# A nanobody against a Bacillus exosporium protein

The starting design is a nanobody that lays all three CDR loops across the strands and neighbouring loops of its target, the Bacillus exosporium leader peptide. Every structure and outcome here is computed, with no binding measurements behind it.

Target sequence: MSKKDELNSPGILQSAAEDPILIGPKLPTIPPFTLPTGQTGSTGVTKPTGIVSVIFRQISTPAPASINLTLPAINVEVNQIVKLEGVFRSDYVSNPSLTEFSVSSVLNLVRDVTIIAIQVEAQTNIQKPANTQAHLTHNVSVIWVDIPPPGTYVYCLNMSASGVNISTSTIMDRNLTATVISI

Starting nanobody: QVQLQESGGGLVQAGDSLRLSCAASGRTFDILFMGWFRQAPGKEREFVAGIYVEIGETHYADFVKGRFTISRDNVKNTVYLQMNSLKPEDTAVYYCAAVKFEVTNGIPKPVIYWGQGTQVTVSS

Numbering is sequential along each chain, not by an antibody scheme. In CDR1, D30 hydrogen-bonds to target S66 and N68, while L32 rests on target V113 and C156. In CDR2, E54 pairs with target R57, and Y52 lies against target V154. In CDR3, F101 covers target V110, I115 and N158. Each variant is compared with the parent, the best design so far.

## I55W

I55W probably leaves the binder holding the target less tightly. This CDR2 isoleucine touches only target T70. Tryptophan adds target R57, L71 and P72 and hydrogen-bonds to T70, but the binder moves, suggesting that the bulky ring fits only at a cost.

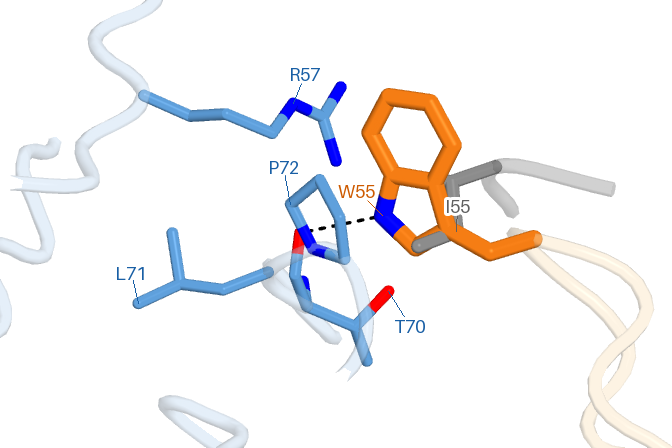
I55W beside target R57, T70, L71 and P72, with the old side chain gray, the new one orange and target residues blue. Here and below, any dashes link polar atoms that lie close in one sampled model; the description keeps to bonds found in a majority of the models.

## Y113W

With Y113W, the modelled binder holds the target about as firmly. The CDR3 tyrosine has no lasting contact, whereas tryptophan reaches target K4, apparently to little benefit.

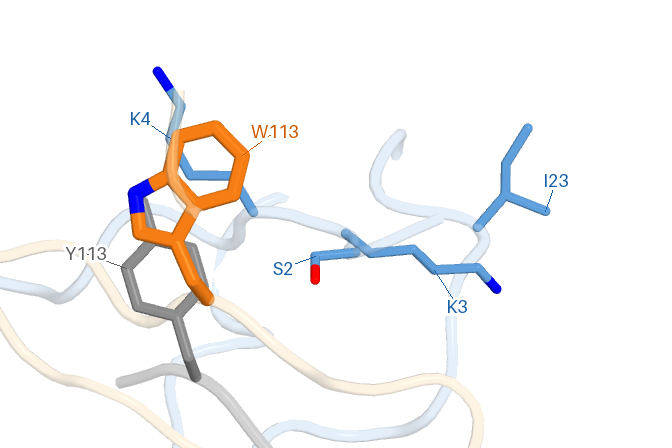
Y113W with target S2, K3, K4 and I23.

## D30G

With D30G, the binder is expected to bind less tightly. Glycine keeps the backbone hydrogen bond to target N68 but gives up the one to target S66, and the binder resettles. Losing that polar anchor, or loosening CDR1, could account for the result.

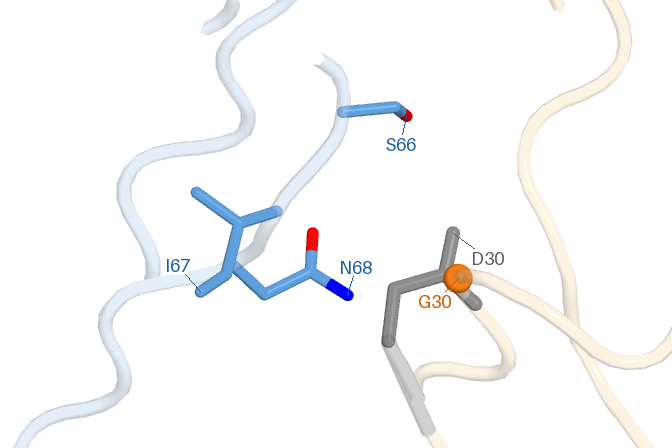
D30G with target S66, I67 and N68.

## P110V

Our model suggests that P110V hardly affects recognition of the target. The CDR3 proline has no persistent partner. Valine, in an altered pose, touches target L7 and makes a main-chain hydrogen bond to it, which proline's nitrogen could not donate, yet no advantage follows.

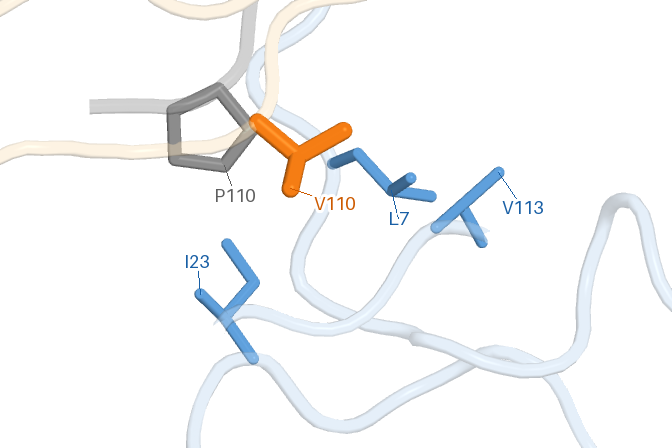
P110V with target L7, I23 and V113, the old binder laid onto the new pose.

## P110R

P110R is predicted to tighten binding. Unlike proline or valine, arginine rests on target V113 and hydrogen-bonds to its backbone, while binder V103 picks up target V106. A long donor side chain plausibly helps by reaching a carbonyl in this loop. The variant becomes the parent.

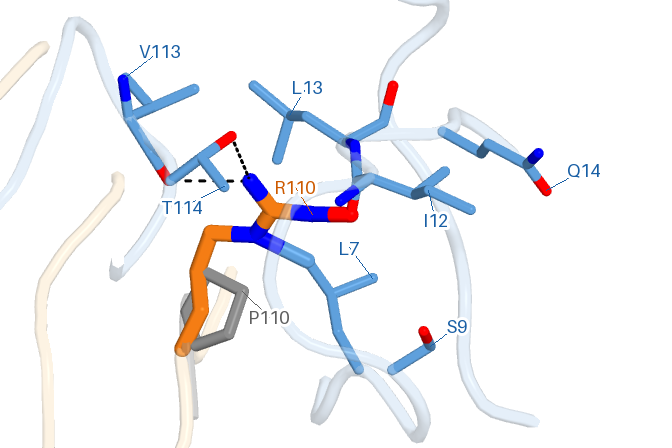
P110R with target L7, S9, I12, L13, Q14, V113 and T114.

## D30E

With D30E, the predicted grip is weaker. Glutamate preserves the bonds to target S66 and N68, but the binder shifts and its R110 no longer rests on target V113. Taken with the glycine result, this suggests that aspartate's exact length matters.

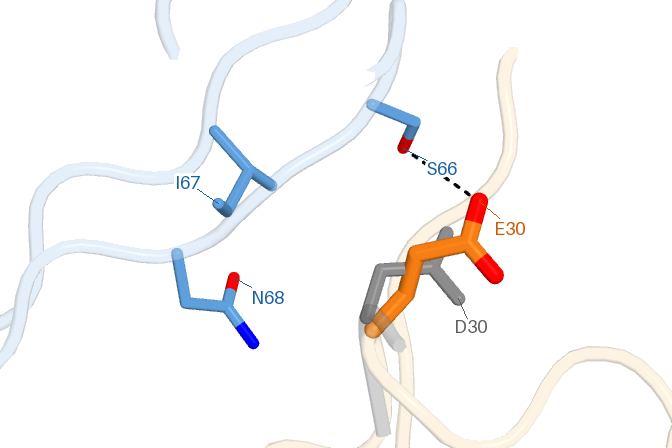
D30E with target S66, I67 and N68.

## I112V

With I112V, the binder is expected to bind about as tightly. This CDR3 isoleucine only grazes target K3, K4 and D5, and the shorter valine has no regular contact. The salt bridge from binder E102 to target K4 also goes, without evident cost.

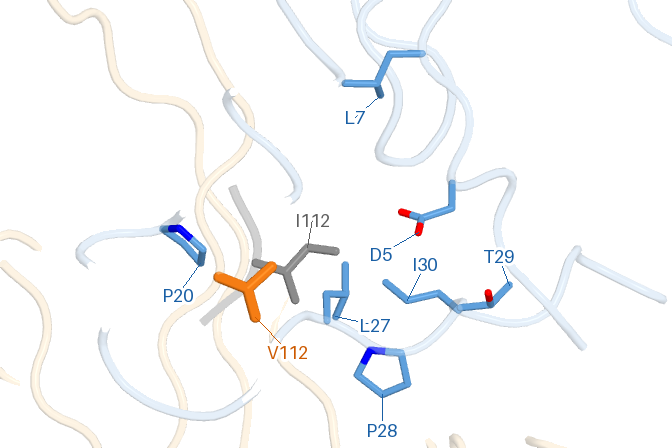
I112V with target D5, L7, P20, L27, P28, T29 and I30.

## G56L

Our model suggests that G56L leaves recognition essentially unchanged. Neither glycine nor leucine engages the target from this CDR2 position. Hydrogen bonds elsewhere to target S2, K3 and D5 disappear, hinting again that the target's N-terminus contributes little.

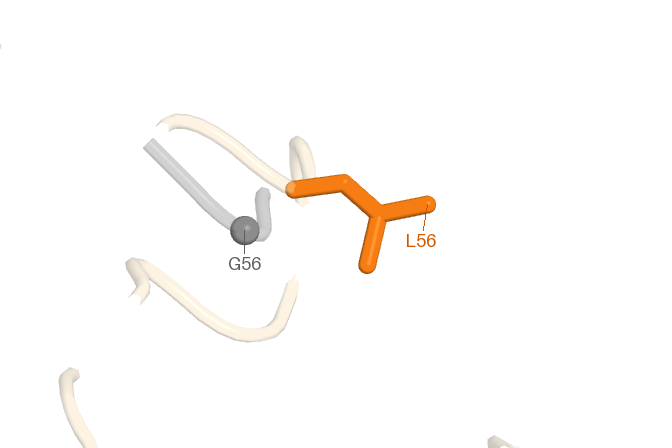
G56L, with no target residue close enough to be drawn.

## V99Q

V99Q probably leaves the binder attached less tightly. Both side chains touch target V113 from CDR3, but with glutamine the binder moves and its F33 leaves that valine. A polar amide seems poorly suited to this hydrophobic spot.

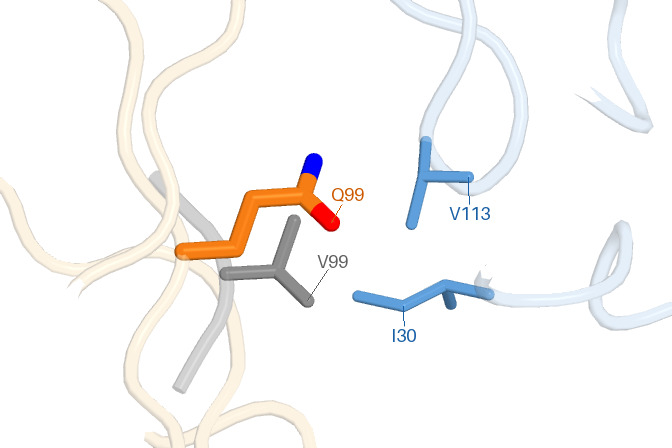
V99Q with target I30 and V113.

## F101I

With F101I, the computed hold is about as firm. Isoleucine keeps target I115 and N158 but loses V110, while binder V103 gains target S160. A smaller hydrophobe appears sufficient here.

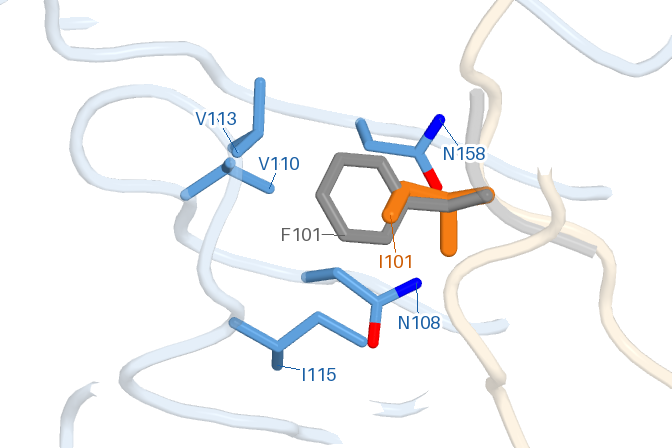
F101I with target N108, V110, V113, I115 and N158.

## I55V

With I55V, binding is expected to stay much the same. In this parent, isoleucine touches target T70, L71 and V154. Valine keeps only T70, and binder E57 takes up V154. The position seems to tolerate trimming better than it does tryptophan's bulk.

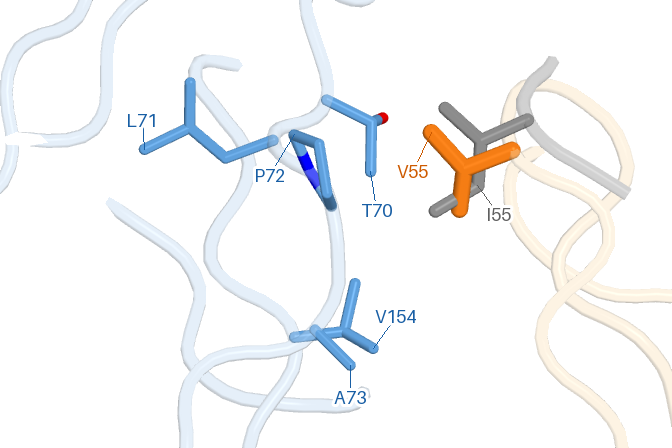
I55V with target T70, L71, P72, A73 and V154.

## L32Y

Our model suggests that L32Y makes little difference to recognition. Tyrosine retains leucine's contacts with target V113 and C156, adds N68, V110 and D112, and hydrogen-bonds to the D112 backbone. Binder R110 meanwhile stops resting on V113, which may offset those gains.

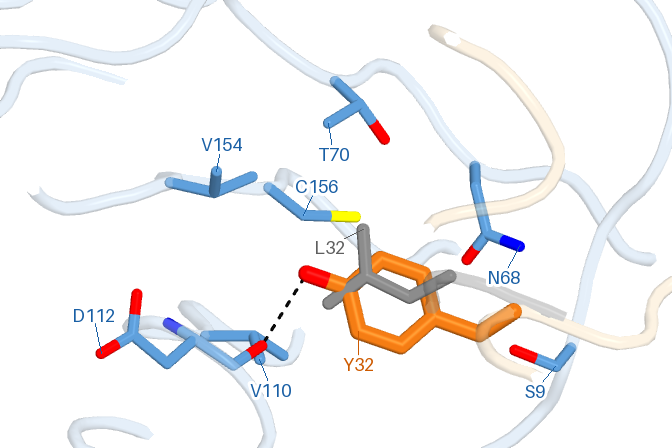
L32Y with target S9, N68, T70, V110, D112, V154 and C156.

## E57Y

E57Y probably makes the binder grip more tightly. The CDR2 glutamate touches only target A73, whereas tyrosine also reaches target F33 and V154 as the binder adjusts. This nonpolar patch presumably suits a ring better than a carboxylate. The mutation joins P110R in the parent.

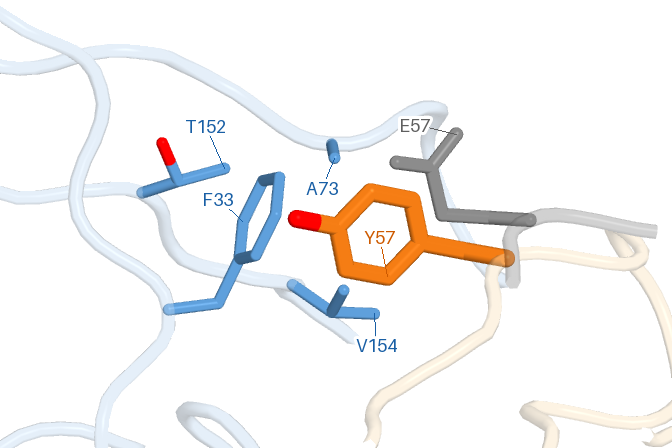
E57Y with target F33, A73, T152 and V154.

## Y57F

With Y57F, the modelled hold is about as firm. Phenylalanine keeps target A73 and V154 and trades target F33 for T152. The hydroxyl therefore looks dispensable, and the tyrosine parent stays.

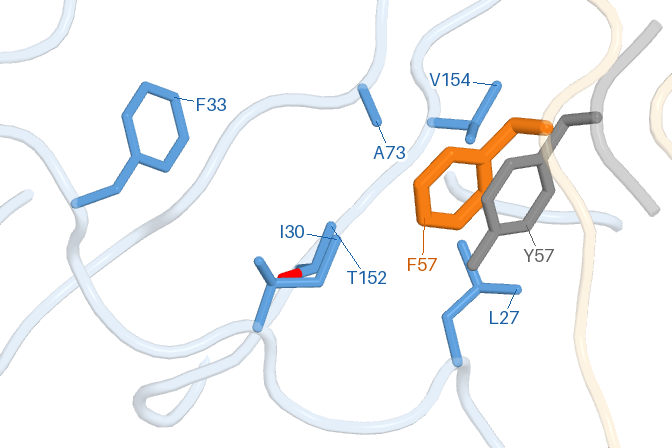
Y57F with target L27, I30, F33, A73, T152 and V154.

## V111P

With V111P, the binder is expected to bind less tightly. Neither residue holds a target contact, so the effect is presumably indirect. Proline may constrain CDR3 next to binder R110, since the pose changes and binder V99 loses target V113.

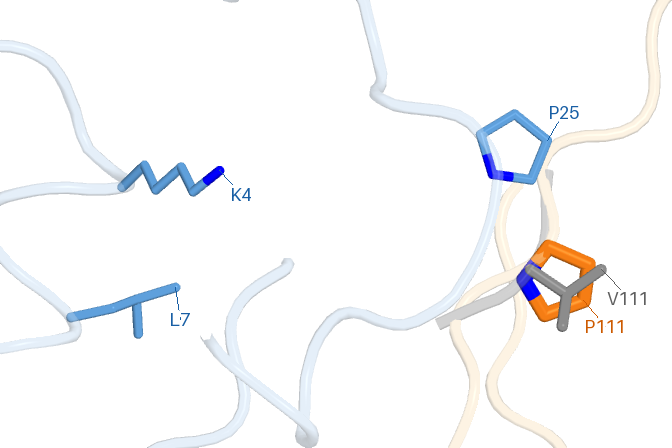
V111P with target K4, L7 and P25.

## E54F

Our model suggests that E54F hinders recognition. Glutamate forms a salt bridge with target R57, lies along target L69 and T70, and hydrogen-bonds to both the backbone and side chain of T70. Phenylalanine merely leans on R57, and losing the polar network is the likely cost.

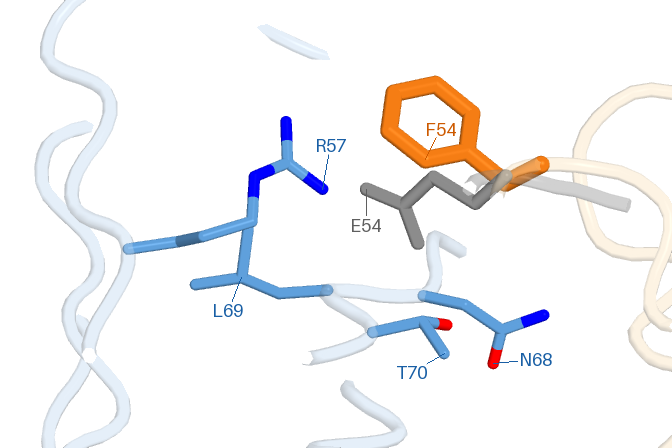
E54F with target R57, N68, L69 and T70.

## Y52V

Y52V probably loosens binding. Tyrosine spans target D112, V113 and V154, while valine only brushes T70 and V154. The binder repositions and its V99 loses target V113, suggesting that the ring helps seat neighbouring contacts too.

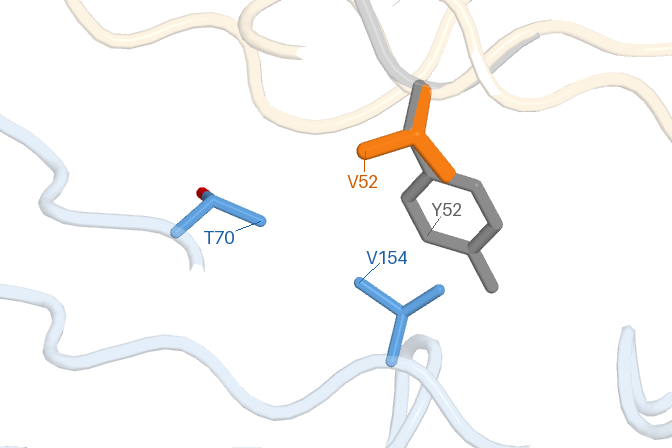
Y52V with target T70 and V154, the old binder laid onto the new pose.

## The final design

The best design is E57Y/P110R. It is predicted to bind far better than the start, and its interface is modelled with confidence.

Final nanobody: QVQLQESGGGLVQAGDSLRLSCAASGRTFDILFMGWFRQAPGKEREFVAGIYVEIGYTHYADFVKGRFTISRDNVKNTVYLQMNSLKPEDTAVYYCAAVKFEVTNGIPKRVIYWGQGTQVTVSS

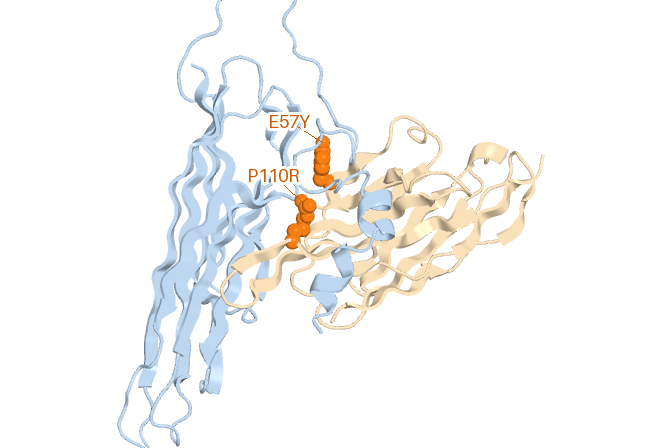
The final complex, with the target pale blue, the binder pale orange and the side chains that differ from the start as orange spheres.

## What this target wants

The predictions favor polar anchors around a hydrophobic centre. On the binder, position 30 prefers aspartate against target S66 and N68, position 54 glutamate against target R57 and T70, and position 110 arginine reaching the backbone of target V113.

Between them, the models favor aromatic rings at binder positions 52 and 57 over target V154, and nonpolar valine at 99 against target V113. Binder positions 32, 55 and 101 contact the target but tolerate the swaps to tyrosine, valine and isoleucine, respectively.

The predictions argue against glycine or glutamate at binder position 30, a small side chain at 52, an uncharged ring at 54, tryptophan at 55, glutamine at 99 and proline at 111. Extra contacts, particularly with the target's N-terminus, do not by themselves bring tighter predicted binding.